# Designing a minibinder against a Bacteroidota nuclear pore complex subunit

This site poses a problem of mixed chemistry: hydrophobic side chains lie among acidic and basic ones on a largely helical surface. A binder has to cover the oily parts while accommodating the charges beside them. The target is a Bacteroidota protein annotated as a nuclear pore complex subunit, possibly one domain of it. All structures and binding outcomes here are computed, and none comes from an experiment.

Target sequence: MAEVIKIIGTEEVPTILLDAEDGIFEIVGRSFPENVERLYMPILEWLKEYITQPNPYTEFKFQLEYFNSSSARKIIEILFLLEKLDGTENEVKVIWCYGKDDEMIMAKGKEFMNLVKIPFELRAVD

Starting 65-residue binder: QNYNSFEDFSDMDLIRLGAYFLPDEEFGGAKDYSEYDKEELRELREYLRENYSLEELADFLNEFQ

Here is the predicted structure of the unmutated complex.
Amino acid sequence: MAEVIKIIGTEEVPTILLDAEDGIFEIVGRSFPENVERLYMPILEWLKEYITQPNPYTEFKFQLEYFNSSSARKIIEILFLLEKLDGTENEVKVIWCYGKDDEMIMAKGKEFMNLVKIPFELRAVD
Amino acid sequence: QNYNSFEDFSDMDLIRLGAYFLPDEEFGGAKDYSEYDKEELRELREYLRENYSLEELADFLNEFQ
Repeated sequence: MAEVIKIIGTEEVPTILLDAEDGIFEIVGRSFPENVERLYMPILEWLKEYITQPNPYTEFKFQLEYFNSSSARKIIEILFLLEKLDGTENEVKVIWCYGKDDEMIMAKGKEFMNLVKIPFELRAVD
Repeated sequence: QNYNSFEDFSDMDLIRLGAYFLPDEEFGGAKDYSEYDKEELRELREYLRENYSLEELADFLNEFQ
């Protein structure tokens, strides 16, 4: 069973909560870390373990107000891992939250939505 | 998956490879490869052929399948 990941965000690193027992999967804030691999490698390893014994339903939320291209590549890797979950015995859904005035974050969500074949909701937030 | 040539990449494969390996600059000015037409996807395939090895691209696609 994958242990809980709880990373408290900064101006450059998002808050990341990955808790299979409580059903919490969230990446929130800003992502332009100095070392993208150091931040995301543990997240990806956690997900690779999680998908071997996933919950019946997984809702994975992104609420980012900014991210750089190296973070975007990691988000793509996360989405591809989540796509492995989708099947007859397990459901997965991605929630992409964007500020209602943030057309750029919304557009990035649409681009990511078109890269995967899993349920993907674009959700405006205040 | 058995990728023996760049022609074995589907349109979806090309879109995914473009998004991952060829992001526009920084945030914001990103290209949306999912809206590429046939000619643009052909050009993307040729660009990938000129700049990446088949093995490198195939390994990426297979790692997450």

Each trial alters the working design, meaning the best binder so far, and is judged against it. Substitutions always refer to the binder.

## Trial 1

Problem: F60, in binder helix 3, rests against target F80. What does F60Q do?

Solution: The variant is far less likely to bind, by the model, and has no reliable pose. Polar glutamine is probably a poor replacement for one aromatic ring meeting another.

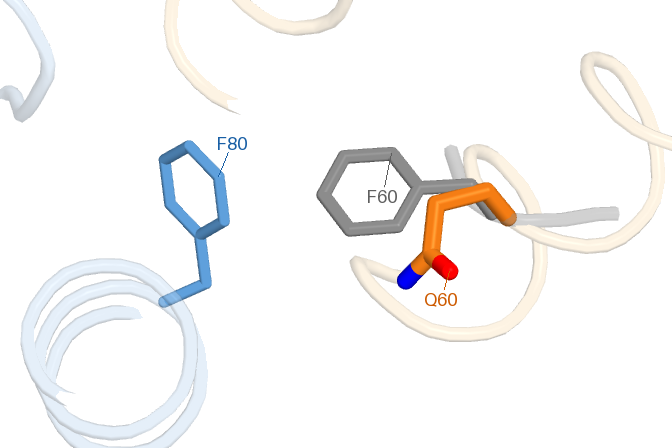
F60Q near target F80, with the old side chain gray, the new one orange and target residues blue. Throughout, dashed lines are the polar contacts of just the one model drawn; only those that persist from model to model count as bonds in the text.

## Trial 2

Problem: R16, in binder helix 1, lies against target F80, forms a salt bridge with E83 and hydrogen-bonds to the L115 backbone. Binder loop residue F27 meets target Y66, M104, I105 and K108, while F64 in helix 3 covers target E77, F80 and L81. How does R16V/F27V/F64Y fare?

Solution: The predicted effect is strongly negative, with no dependable placement. Valine cannot make arginine's polar contacts, but any of the substitutions could be responsible.

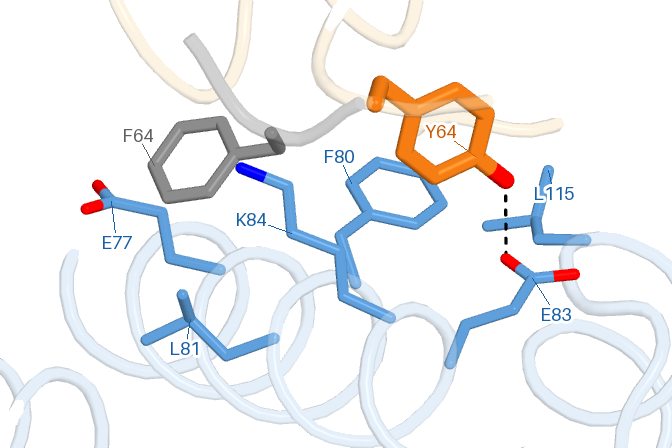
F64Y with target E77, F80 and L81.

## Trial 3

Problem: Binder loop residue D32 presses against target E111, another acid. What follows from D32P?

Solution: Binding becomes more likely, by the model, and D32P joins the working design. The pose shifts, leaving P32 just grazing target N114. Relief of charge repulsion is a plausible reason.

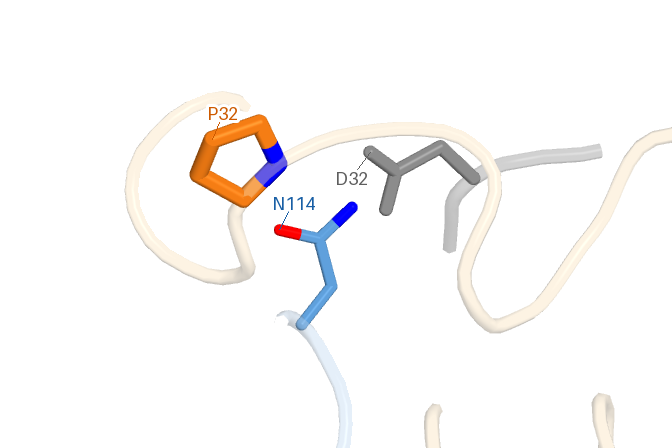
D32P near target N114, with the old binder laid onto the new pose.

## Trial 4

Problem: In the binder loop, A30 brushes target N114. Neither nearby G28 nor K38 in helix 2 keeps a contact with the target. What comes of G28R/A30I/K38R?

Solution: The predicted effect is positive, and all three are carried forward. I30 lies against target E111 and L115, its backbone hydrogen-bonding to N114, and binder P32 settles onto N114. Neither arginine makes a lasting contact. Isoleucine's added surface may explain the gain, though this trial does not isolate it.

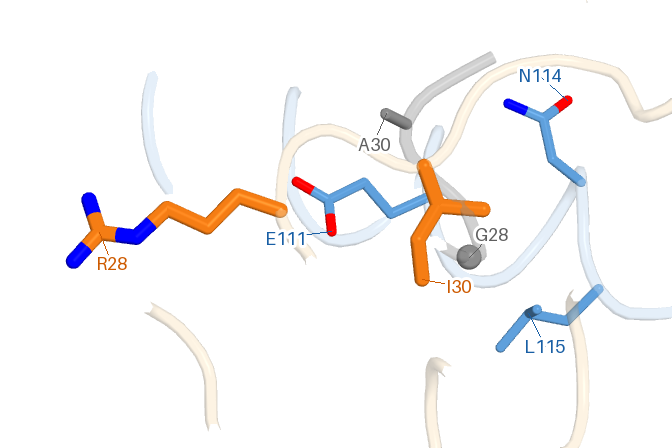
A30I and G28R with target E111, N114 and L115.

## Trial 5

Problem: Binder R16 engages target F80, E83 and L115, and A19 in helix 1 also meets L115. E63 in binder helix 3 pairs with target K48, and its backbone hydrogen-bonds to K84. What does R16M/A19M/E63P do?

Solution: The model finds binding much less likely and gives no trustworthy pose. Lost salt bridges, crowding at position 19 and a helix disturbed by proline are all possible causes.

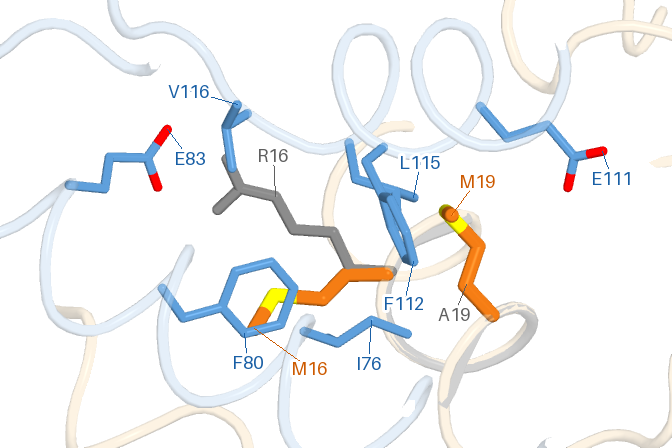
R16M and A19M near target F80, E83 and L115, with the variant laid onto the earlier pose.

## Trial 6

Problem: Binder loop residue K31 only skims target N114. How does K31H fare?

Solution: Its predicted effect is large and negative. H31 holds no contact. Binder R28 gains a salt bridge with target E111, but I30 loses its packing on E111 and its bond to N114, and binder M12 leaves target L115. Position 31 may matter indirectly, through the loop's shape.

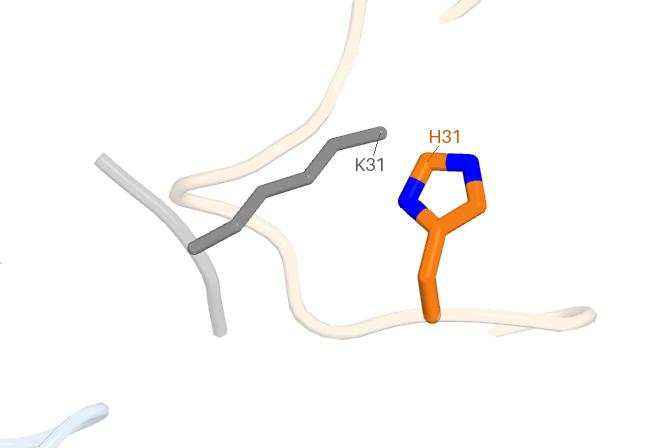
K31H, with the old binder laid onto the new pose and no target residue close enough to draw.

## Trial 7

Problem: I15, in binder helix 1, makes glancing contact with target L115. What happens with I15L?

Solution: This variant is less likely to bind, by the model. Leucine touches L115 just as lightly, but binder M12 loses its contact there. The different branching may disturb neighboring packing.

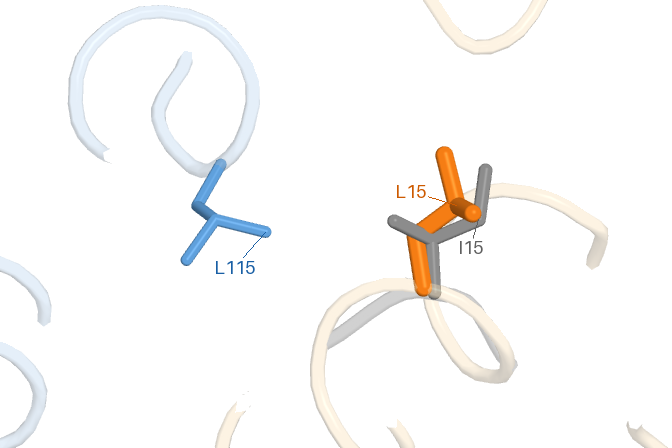
I15L beside target L115.

## Trial 8

Problem: Binder F64 spans target E77, F80 and L81. What is the effect of F64N?

Solution: It is predicted to be negative. N64 reaches only F80, while binder M12 parts from target L115 and binder E63 loses its salt bridge with target K48. Asparagine is probably too small and polar to cover this patch.

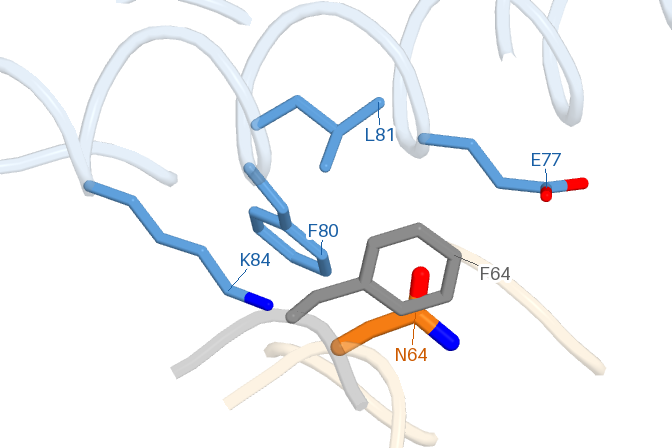
F64N with target E77, F80, L81 and K84.

## Trial 9

Problem: Binder R16 contacts target F80, E83 and the L115 backbone. What does R16I do alone?

Solution: Binding is far less likely, by the model, and no reliable pose emerges. Isoleucine offers hydrophobic surface without arginine's reach, charge or hydrogen-bond donors. The same shortfall may contribute to the valine and methionine results.

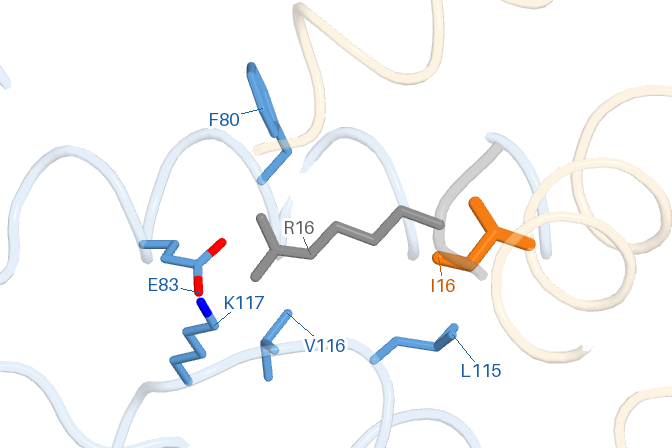
R16I with target F80, E83 and L115.

## Trial 10

Problem: Binder loop residue D24 grazes target S69, binder E63 engages target K48 and K84, and binder F64 covers target E77, F80 and L81. How does D24W/E63R/F64L fare?

Solution: The predicted effect is sharply negative. W24 spreads over target F67, S69, A72 and K108, and binder Y20 gains a backbone hydrogen bond to target R73. However, R63 loses the K48 salt bridge, L64 reaches only F80, and binder M12 leaves target L115. These losses may outweigh the added surface, though no single substitution can be blamed.

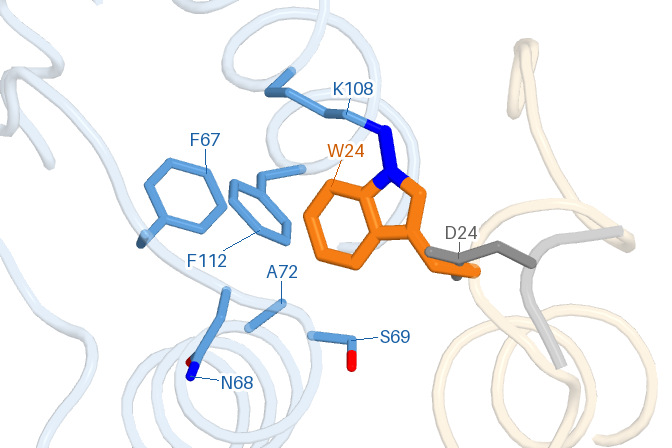
D24W with target F67, S69, A72 and K108.

## Trial 11

Problem: M12, in binder helix 1, rests on target L115 and K117. Binder D24 brushes target S69, and binder I30 engages target E111, N114 and L115. What comes of M12F/D24E/I30M?

Solution: The model makes this variant less likely to bind. F12 and E24 keep their predecessors' contacts, but M30 retains only E111. A looser loop is a possible cause, although the substitutions are not separated here.

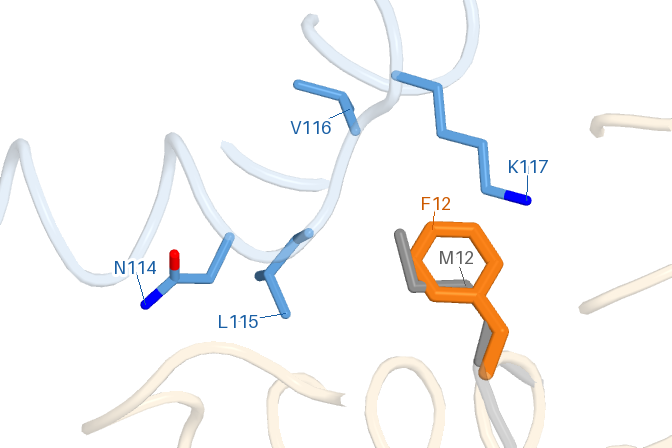
M12F with target L115, V116 and K117.

## Trial 12

Problem: Y20, in binder helix 1, lies across target R73, I76 and E77 and hydrogen-bonds to E77. Binder R16 and F60 both meet target F80, with R16 also bonding to E83 and L115. What does R16Q/Y20R/F60L do?

Solution: A large negative effect is predicted, and the placement is unreliable. Removing two aromatic rings and the charge that pairs with E83 could each contribute.

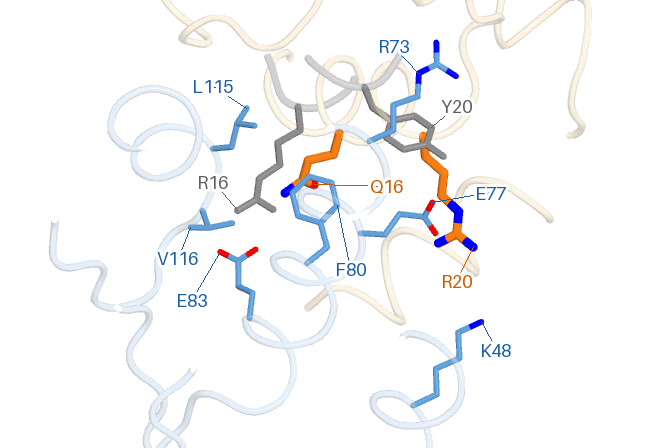
R16Q and Y20R with target R73, E77, F80 and E83.

## Trial 13

Problem: Binder loop residue G29 has only a faint contact with target E111. What follows from G29P?

Solution: The variant is more likely to bind, by the model, and becomes the working design. P29 takes over I30's contacts, lying against target E111 and L115 with a backbone hydrogen bond to N114. Binder R28 now meets E111 in a salt bridge, though it also approaches the like-charged target K108. Proline probably stiffens the loop in a shape that suits this surface.

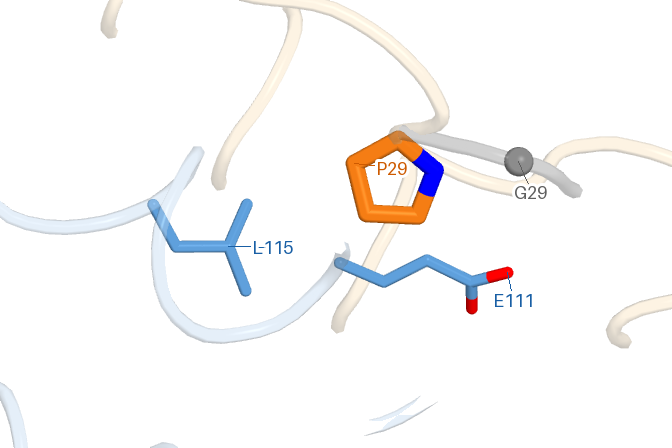
G29P near target E111 and L115, with the old binder laid onto the new pose.

## Trial 14

Problem: Binder Y20 covers target R73, I76 and E77, hydrogen-bonding to the last. How does Y20P fare?

Solution: The predicted effect is strongly negative. P20 keeps R73 and I76 but loses E77. Binder I30 returns to target E111 and N114, while binder M12 leaves target L115 and V116, and binder R28 stops packing on E111. Proline lacks tyrosine's reach and hydroxyl, and may also distort helix 1.

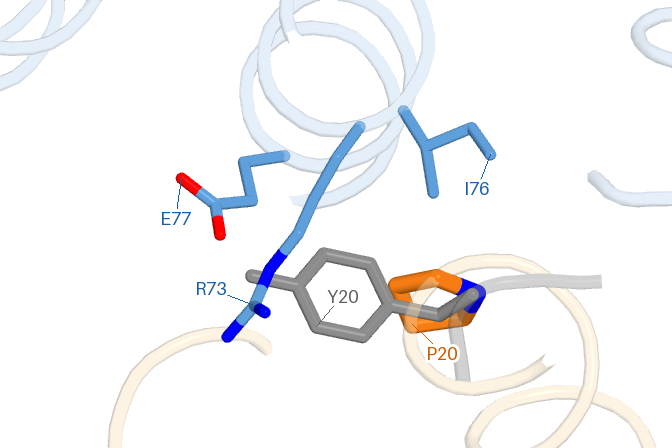
Y20P with target R73, I76 and E77.

## Trial 15

Problem: Binder M12 now contacts target L115, V116 and K117. What does M12F do alone?

Solution: Predicted binding is essentially unchanged, and the working design keeps methionine. F12 meets the same residues, so either hydrophobic side chain seems to fit. This points toward D24E or I30M in trial 11, although the loop has since changed.

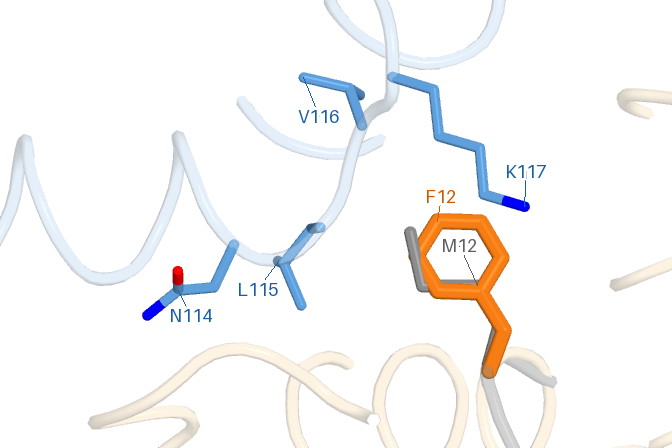
M12F with target L115, V116 and K117.

## Trial 16

Problem: Binder A19 sits against target L115. What happens with A19D?

Solution: By the model, binding is much less likely, and no dependable pose remains. Aspartate probably buries a charge against leucine. It is also larger than alanine, so crowding could matter both here and with the earlier methionine.

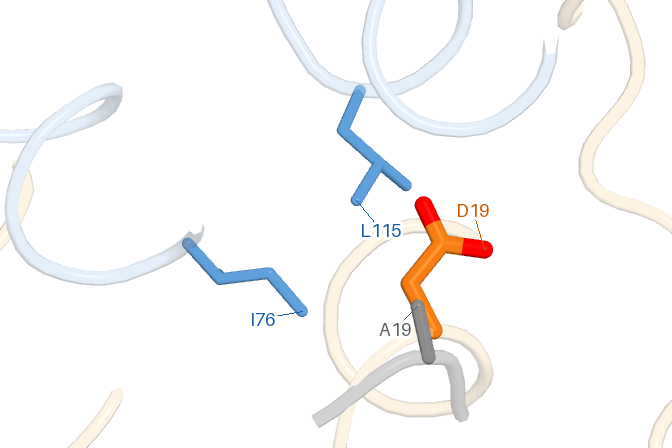
A19D near target I76 and L115, with the variant laid onto the earlier pose.

## Trial 17

Problem: Binder F60 rests on target F80. What is the effect of F60L alone?

Solution: The prediction is heavily negative. L60 makes no lasting target contact. Binder I30 regains target E111, N114 and L115, but binder P29 loses its bond to N114, R28 its packing on E111, and M12 its contact with V116. Since glutamine also fares badly, this position seems to need the ring's size and shape as well as its hydrophobicity.

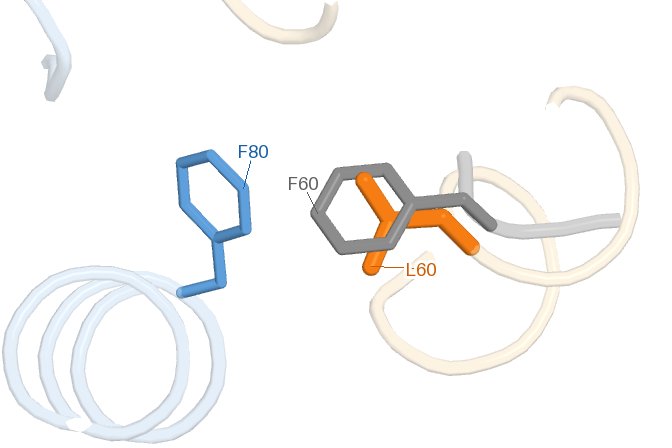
F60L beside target F80.

## The resulting design

The best design comes from trial 13 and carries G28R/G29P/A30I/D32P/K38R. By the model, it is far more likely to bind than the starting binder, and its interface is confidently predicted.

Final sequence: QNYNSFEDFSDMDLIRLGAYFLPDEEFRPIKPYSEYDREELRELREYLRENYSLEELADFLNEFQ

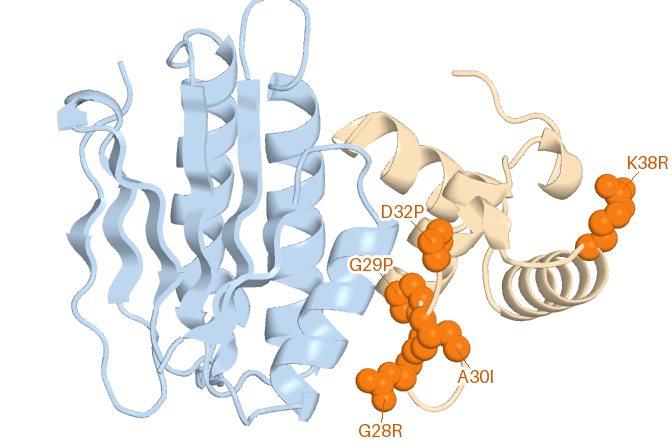
The final complex, with the target pale blue, the binder pale orange and side chains that differ from the start as orange spheres.

## What this target wants

The predictions favor a binder that surrounds target F80 and L115. Around F80, they favor phenylalanines at binder positions 60 and 64, plus R16, which also reaches target E83 and the L115 backbone. Around L115, they favor small, nonpolar A19, isoleucine over leucine at 15, and methionine or phenylalanine at 12. Binder Y20 supplies a ring and a hydrogen bond at target R73, I76 and E77.

In the binder loop, the model prefers prolines at 29 and 32 and lysine over histidine at 31. The final interface also pairs binder D24, R28 and E63 with target K108, E111 and K48, respectively, though no trial tests these salt bridges separately.

The predictions argue against an acid at binder position 19 or facing target E111, proline at 20, loss of the arginine at 16, and smaller or polar replacements for the rings that meet target F80.